Client: An isoleucine on one of the target's helices lies at the heart of this site. The target is a CHC2-type zinc finger domain-containing protein from Segatella copri, possibly just one domain.

Target sequence: MDINEIKQVPIVDFLYILGIEPVKHKASGLWYHAPYRNDRNPSLRVSTDKNVWYDYGIARGGDIFNLAGGIHQQQ

Starting nanobody, numbered sequentially: EVQLVESGGGLVQPGGSLRLSCAASDYTVRPVATGWYRQAPGKGREFVAAIIGSGITFYADSVKGRFTISRDNSKNTVYLQMNSLRAEDTAVYYCAALIVRGRARIYWGQGTQVTVSS

Co-folded model of the target and the binder:
Amino acid sequence: MDINEIKQVPIVDFLYILGIEPVKHKASGLWYHAPYRNDRNPSLRVSTDKNVWYDYGIARGGDIFNLAGGIHQQQ
Amino acid sequence: EVQLVESGGGLVQPGGSLRLSCAASDYTVRPVATGWYRQAPGKGREFVAAIIGSGITFYADSVKGRFTISRDNSKNTVYLQMNSLRAEDTAVYYCAALIVRGRARIYWGQGTQVTVSS
Repeated sequence: MDINEIKQVPIVDFLYILGIEPVKHKASGLWYHAPYRNDRNPSLRVSTDKNVWYDYGIARGGDIFNLAGGIHQQQ
Repeated sequence: EVQLVESGGGLVQPGGSLRLSCAASDYTVRPVATGWYRQAPGKGREFVAAIIGSGITFYADSVKGRFTISRDNSKNTVYLQMNSLRAEDTAVYYCAALIVRGRARIYWGQGTQVTVSS
């Protein structure tokens, strides 16, 4: 499985299999409590169209690799 | 096409242990992530544990410290070691795998019954 195959994985499906579901569905995207920090308000936005995320609580975003990296650092 | 088969369920006393296995029928494909879910009668399906390709693991709070998810790449199998079992762990346990073959899809197994009873 190469990098290009992993990039096609929808962030929504990746989070779902990990037991992480959105708390809000808006026109701007799906909103989550960030899984890599103690996020009391749903600050993590996932764009299903572009398959990217942005965390407004820390002003950072990225693709599925950046999300998995953030999760890894929390562990 | 791709089928997931759970095994290892059964009847066990409180405090006992079981190990569940989840094997994919097509072991030429490695899942991006594999997880375990459970459903007790009259309840919704509940996340239990997951493991991703890098080896990072996730657990529901209710099972942390008692359950361990692991992967054996040589057998293309994911395990759920369940220790210190309680009556509330009684459920049908399902494995699910996120697999990329042309497109990404989540595949579900048929489930294996775990019953914790005196």

Consultant: That is target Ile17, met by the binder's Ala33, Tyr37 and Leu98. Nearby, binder Phe58 rests against target Leu18 and Ile71. All structures and outcomes here are computed predictions, not measurements.

Client: Is the nanobody predicted to bind weaker or stronger with p.Pro31Ile, p.Ile56Leu and p.Ala104Gly?

Consultant: Probably neither; the prediction is roughly equal. In CDR2, Leu56 adds target Ile71 to its contacts with His72 and Gln75, while Gly104 loosens CDR3's hold on target Val9. Gains and losses may cancel. The start remains the working design.

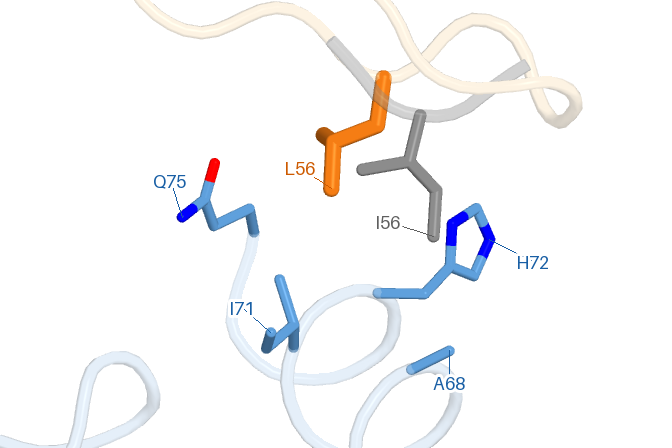
p.Ile56Leu beside target Ile71, His72 and Gln75, with the old side chain gray, the new orange and the target blue. Dashes in these pictures mark polar contacts in a single prediction; some don't hold up in repeat predictions, and the text doesn't count them.

Client: Do p.Ala33Val, p.Ala50Leu and p.Ala97Trp weaken or strengthen predicted binding?

Consultant: They weaken it greatly in the prediction, leaving no reliable placement. All three alanines faced target Ile17 or Leu18, so enlarging them together may overcrowd that helix.

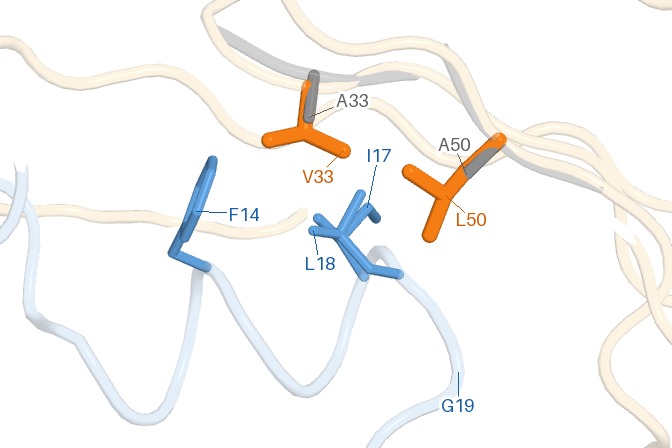
p.Ala50Leu and p.Ala33Val laid onto the earlier pose, near target Ile17 and Leu18.

Client: Do p.Val29Gly, p.Ile52Leu and p.Val100Leu leave modelled binding intact?

Consultant: Yes, and they are predicted to improve it, making this the working design. The longer Leu100 trades target Gln8 for Met1 and Glu5. Leu52 keeps target Phe14 but leaves Leu18, and binder Phe58 gains target His72 and Gln75. Position 29 makes no steady contact either way, though no single mutation can be credited.

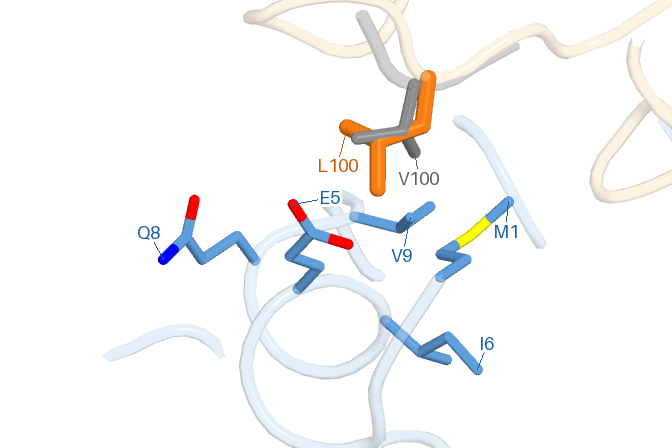
p.Val100Leu near target Met1, Glu5 and Gln8.

Client: Would p.Val32Ile, p.Leu98Phe and p.Ala104Pro make predicted binding weaker or stronger?

Consultant: Much weaker, most likely. Ile32 keeps the same partners, Phe98 adds target Phe14, and Pro104 shifts from target Val9 to Pro10. Binder Thr57 loses its backbone hydrogen bond to target Gln75, but the contacts hardly explain so large a drop.

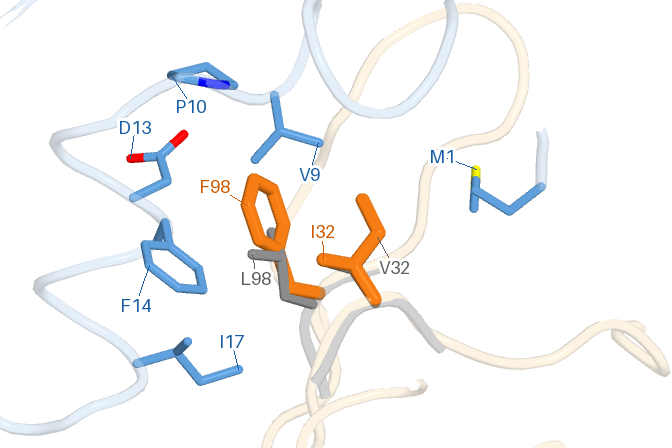
p.Leu98Phe and p.Val32Ile among target Met1, Val9, Phe14 and Ile17.

Client: Do p.Ala50Gly, p.Phe58Ser and p.Tyr59Lys weaken or strengthen it?

Consultant: Predicted binding weakens sharply. Phe58 covered target Leu18, Ile71, His72 and Gln75, whereas serine only grazes Leu18. The other two positions had little contact to lose, so the missing ring is the likeliest cause.

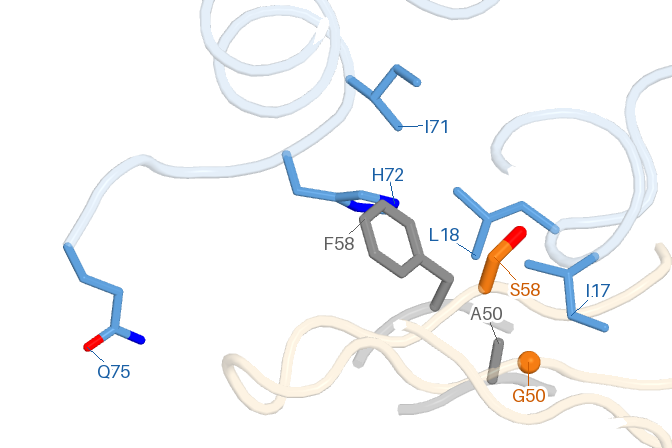
p.Phe58Ser and p.Ala50Gly facing target Leu18, Ile71 and His72.

Client: Does computed binding survive p.Gly35Thr, p.Ala50His and p.Leu52Ile?

Consultant: No, it is expected to suffer badly. Thr35 reaches target Ile17, Ile52 adds His72, and His50 meets Leu18 and hydrogen-bonds to His72. But binder Phe58 loses target Leu18 and Ile71, suggesting that histidine crowds out a more valuable hydrophobic contact.

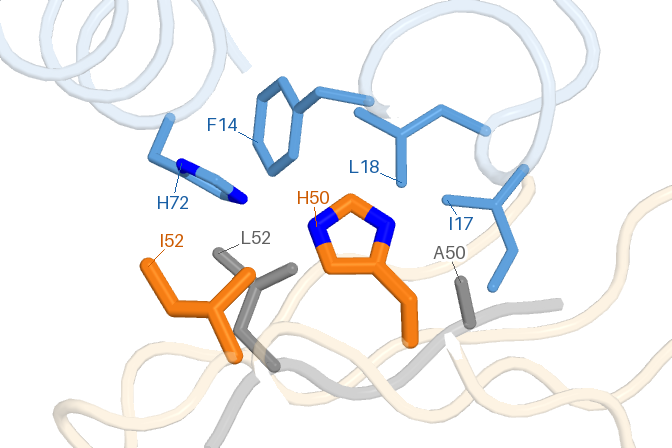
p.Ala50His and p.Leu52Ile near target Phe14, Leu18 and His72.

Client: Would a variant with p.Ile56His, p.Phe58His and p.Leu98Phe be expected to bind weaker or stronger?

Consultant: Far weaker, by prediction, and in a different pose. The histidines leave the patch around target His72: His56 hydrogen-bonds to target Tyr36 and Asn38, and His58 to Pro35. Phe98 slides onto target Ile17 and Leu18. Polar rings may suit the original greasy patch poorly.

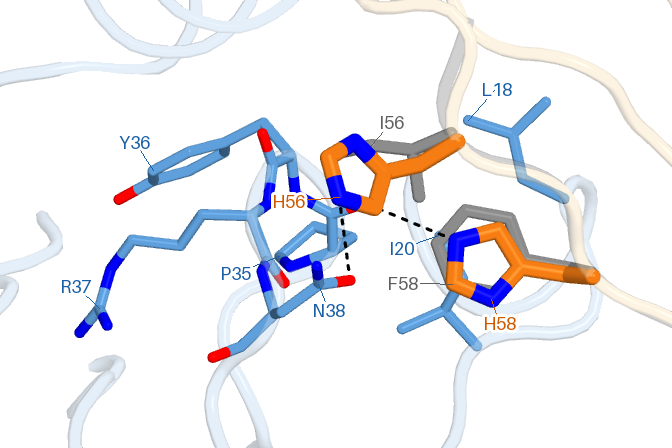
p.Phe58His and p.Ile56His near target Pro35, Tyr36 and Asn38, with the old binder laid onto the new pose.

Client: Do p.Arg30Lys, p.Thr57Arg and p.Ala97Tyr strengthen or weaken predicted binding?

Consultant: They weaken it in the model. Arg57 lacks threonine's backbone hydrogen bond to target Gln75, Lys30 drifts from Met1, and Tyr97 still only brushes Ile17. Binder Leu100 also loses target Met1 and Glu5, so the added bulk seems to buy nothing.

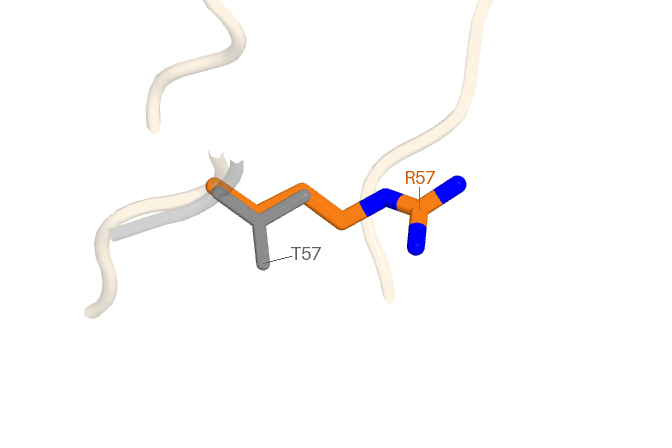
p.Thr57Arg, with no target residue close enough to draw.

Client: Is modelled binding intact after p.Val32Lys, p.Phe58Leu and p.Leu98Asn?

Consultant: No, the prediction is severe impairment, with no dependable pose. Val32 and Leu98 both lay against target Val9, where charged or polar replacements probably fit badly. Leucine also offers target Leu18 and Ile71 less surface than Phe58 did.

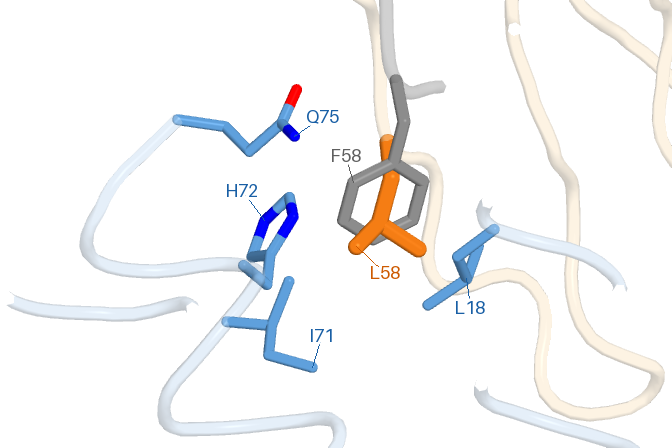
p.Phe58Leu with target Leu18, Ile71, His72 and Gln75.

Client: With p.Phe58Thr, p.Leu100Val and p.Ala104Leu, is the variant predicted to bind weaker or stronger?

Consultant: Much weaker, most likely; the model cannot settle on a placement. The start tolerated Val100, so suspicion falls on losing Phe58's ring or pressing a larger residue against target Val9 at position 104.

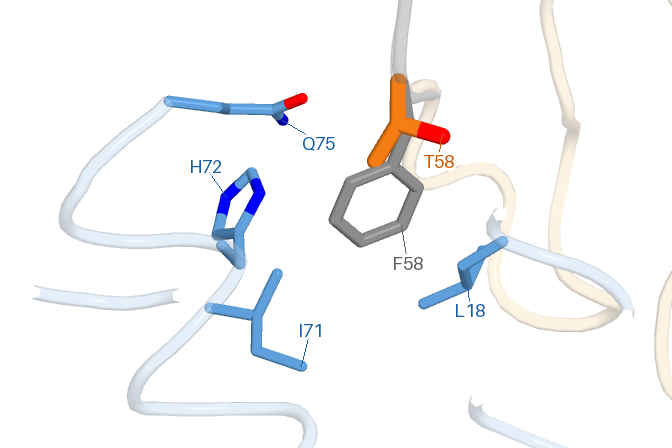
p.Phe58Thr laid onto the earlier pose, near target Leu18 and Ile71.

Client: Do p.Arg30Lys, p.Leu98Tyr and p.Ile106Thr weaken or strengthen it?

Consultant: They are predicted to weaken it drastically, again without a trustworthy pose. Leu98 fitted among target Val9, Asp13 and Ile17, where tyrosine may be too large. Ile106 had covered target Asp13 and Tyr16, and threonine is smaller and more polar.

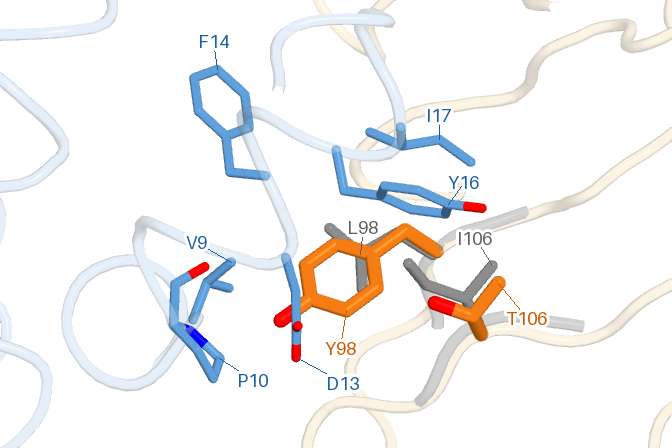
p.Leu98Tyr and p.Ile106Thr near target Val9, Asp13, Tyr16 and Ile17.

Client: Do p.Val32Ala, p.Ala33Val and p.Gly55Asp leave computed binding intact?

Consultant: Yes, with a predicted improvement, and this becomes the working design. In CDR1, Val33 adds target Phe14 alongside Ile17, while Ala32 keeps Met1 and releases Val9. Asp55 makes no steady contact. Binder Tyr37 regains a hydrogen bond to target Tyr16's backbone, and Leu52 reaches target Ile6. Moving bulk from 32 to 33 may seat the loop better, and Val33 alone probably doesn't explain the second step's loss.

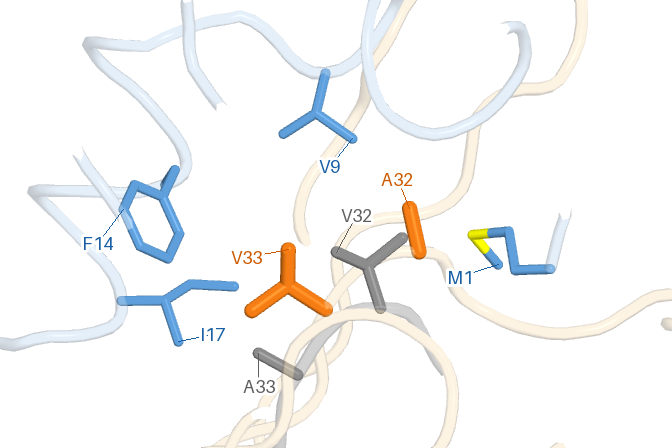
p.Ala33Val and p.Val32Ala against target Met1, Val9, Phe14 and Ile17.

Client: Would p.Gly53Lys, p.Leu98Asp and p.Leu100Thr make predicted binding weaker or stronger?

Consultant: Far weaker, the model suggests. Lys53 forms a salt bridge with target Glu5, but Asp98 puts a negative charge beside target Asp13, and Thr100 lets go of Gln8 and Val9. Repulsion and lost packing plausibly outweigh the bridge.

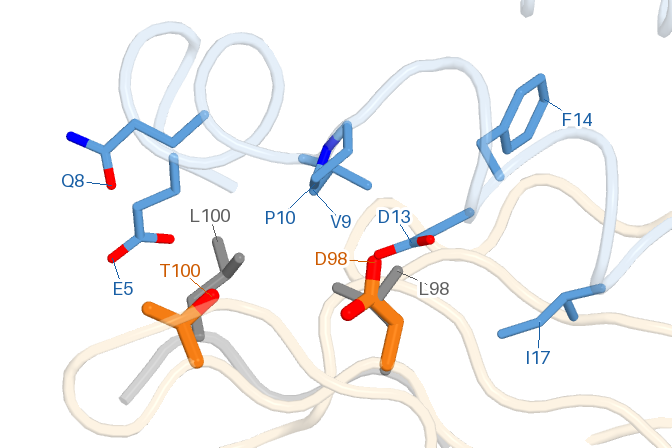
p.Leu98Asp and p.Leu100Thr near target Gln8, Val9 and Asp13.

Client: Do p.Ala32Leu, p.Val33Ala and p.Leu100Ser weaken or strengthen modelled binding?

Consultant: Expect a large weakening. Leu32 gains nothing beyond target Met1, Ala33 gives up Phe14, and Ser100 leaves Gln8 and Val9. The nonpolar cover probably becomes too thin.

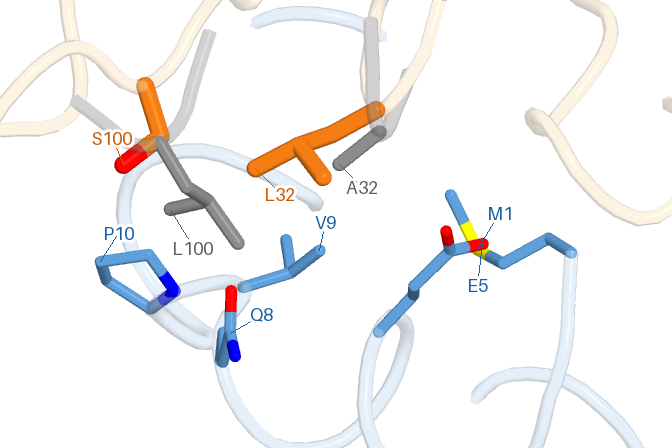
p.Leu100Ser and p.Ala32Leu near target Met1, Gln8 and Val9.

Client: Are p.Ala50Gly, p.Leu98Ile and p.Ile106Thr expected to leave binding intact?

Consultant: Yes, essentially untouched in the prediction, so the working design stands. Ile98 keeps target Val9 and Asp13 and adds Ile17, perhaps offsetting Thr106's loss of Asp13 and Tyr16. Gly50 has little contact, like alanine. This hints that Gly50 and Thr106 were not the main problems in earlier steps.

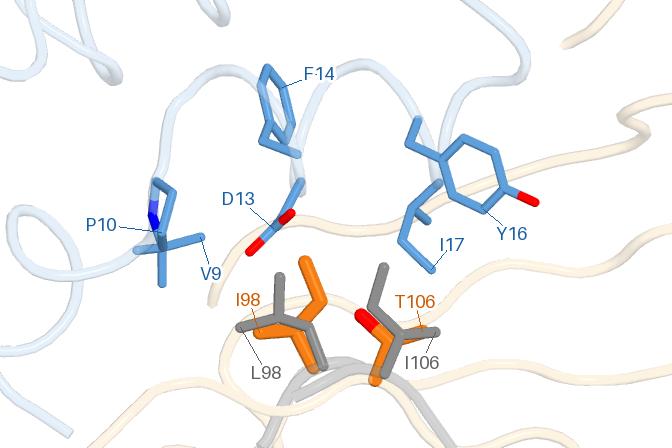
p.Leu98Ile and p.Ile106Thr beside target Val9, Asp13, Tyr16 and Ile17.

Client: Is a variant with p.Phe58Gln, p.Tyr59Ser and p.Leu100Ser predicted to bind weaker or stronger?

Consultant: Much weaker, most likely. Phe58 spanned target Phe14, Leu18, Ala68, Ile71 and His72, whereas glutamine makes only glancing contacts. Ser59 loses the backbone hydrogen bond to target Gln75, and Ser100 swaps Gln8 and Val9 for Met1. Polar side chains seem poor substitutes here.

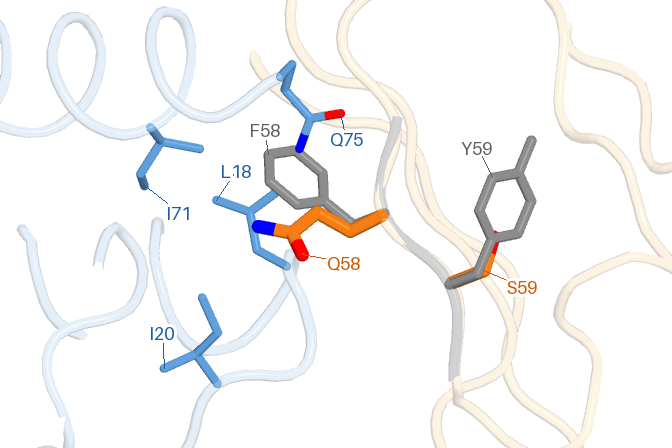
p.Phe58Gln and p.Tyr59Ser near target Leu18, Ile71 and Gln75, with the old binder laid onto the new pose.

Client: Which design comes out best overall?

Consultant: The one carrying p.Val29Gly, p.Val32Ala, p.Ala33Val, p.Ile52Leu, p.Gly55Asp and p.Val100Leu. It is predicted to bind far better than the start, with a confidently modelled interface.

Final sequence: EVQLVESGGGLVQPGGSLRLSCAASDYTGRPAVTGWYRQAPGKGREFVAAILGSDITFYADSVKGRFTISRDNSKNTVYLQMNSLRAEDTAVYYCAALILRGRARIYWGQGTQVTVSS

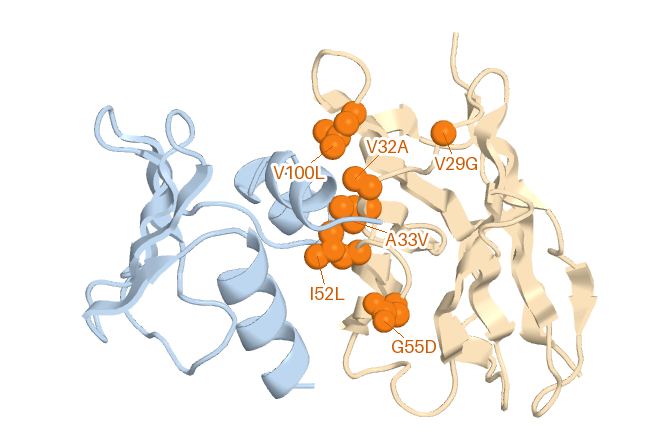
The final complex, with the target pale blue, the binder pale orange and side chains differing from the start as orange spheres.

Client: What does this target want from a binder?

Consultant: The predictions favor closely fitted hydrophobic side chains, though mutations always came in groups, so individual roles are inferred. Keep Phe58 over target Leu18, Ile71 and His72, since every variant replacing it fares far worse. Use leucine or isoleucine at 98, against target Val9 and Asp13. Leucine suits 100, near target Gln8 and Val9, and 52, against Ile6 and Phe14. Pair a small Ala32 with Val33 over target Phe14 and Ile17. Retain framework Tyr37, Phe47 and Trp108, which line the stretch around target Tyr16 to Leu18.

The predictions disfavor bulk at 50 and 97, aromatic or polar residues at 98, especially an acid beside target Asp13, and small polar residues at 100. Avoid buying a hydrogen bond or salt bridge at the expense of that hydrophobic fit.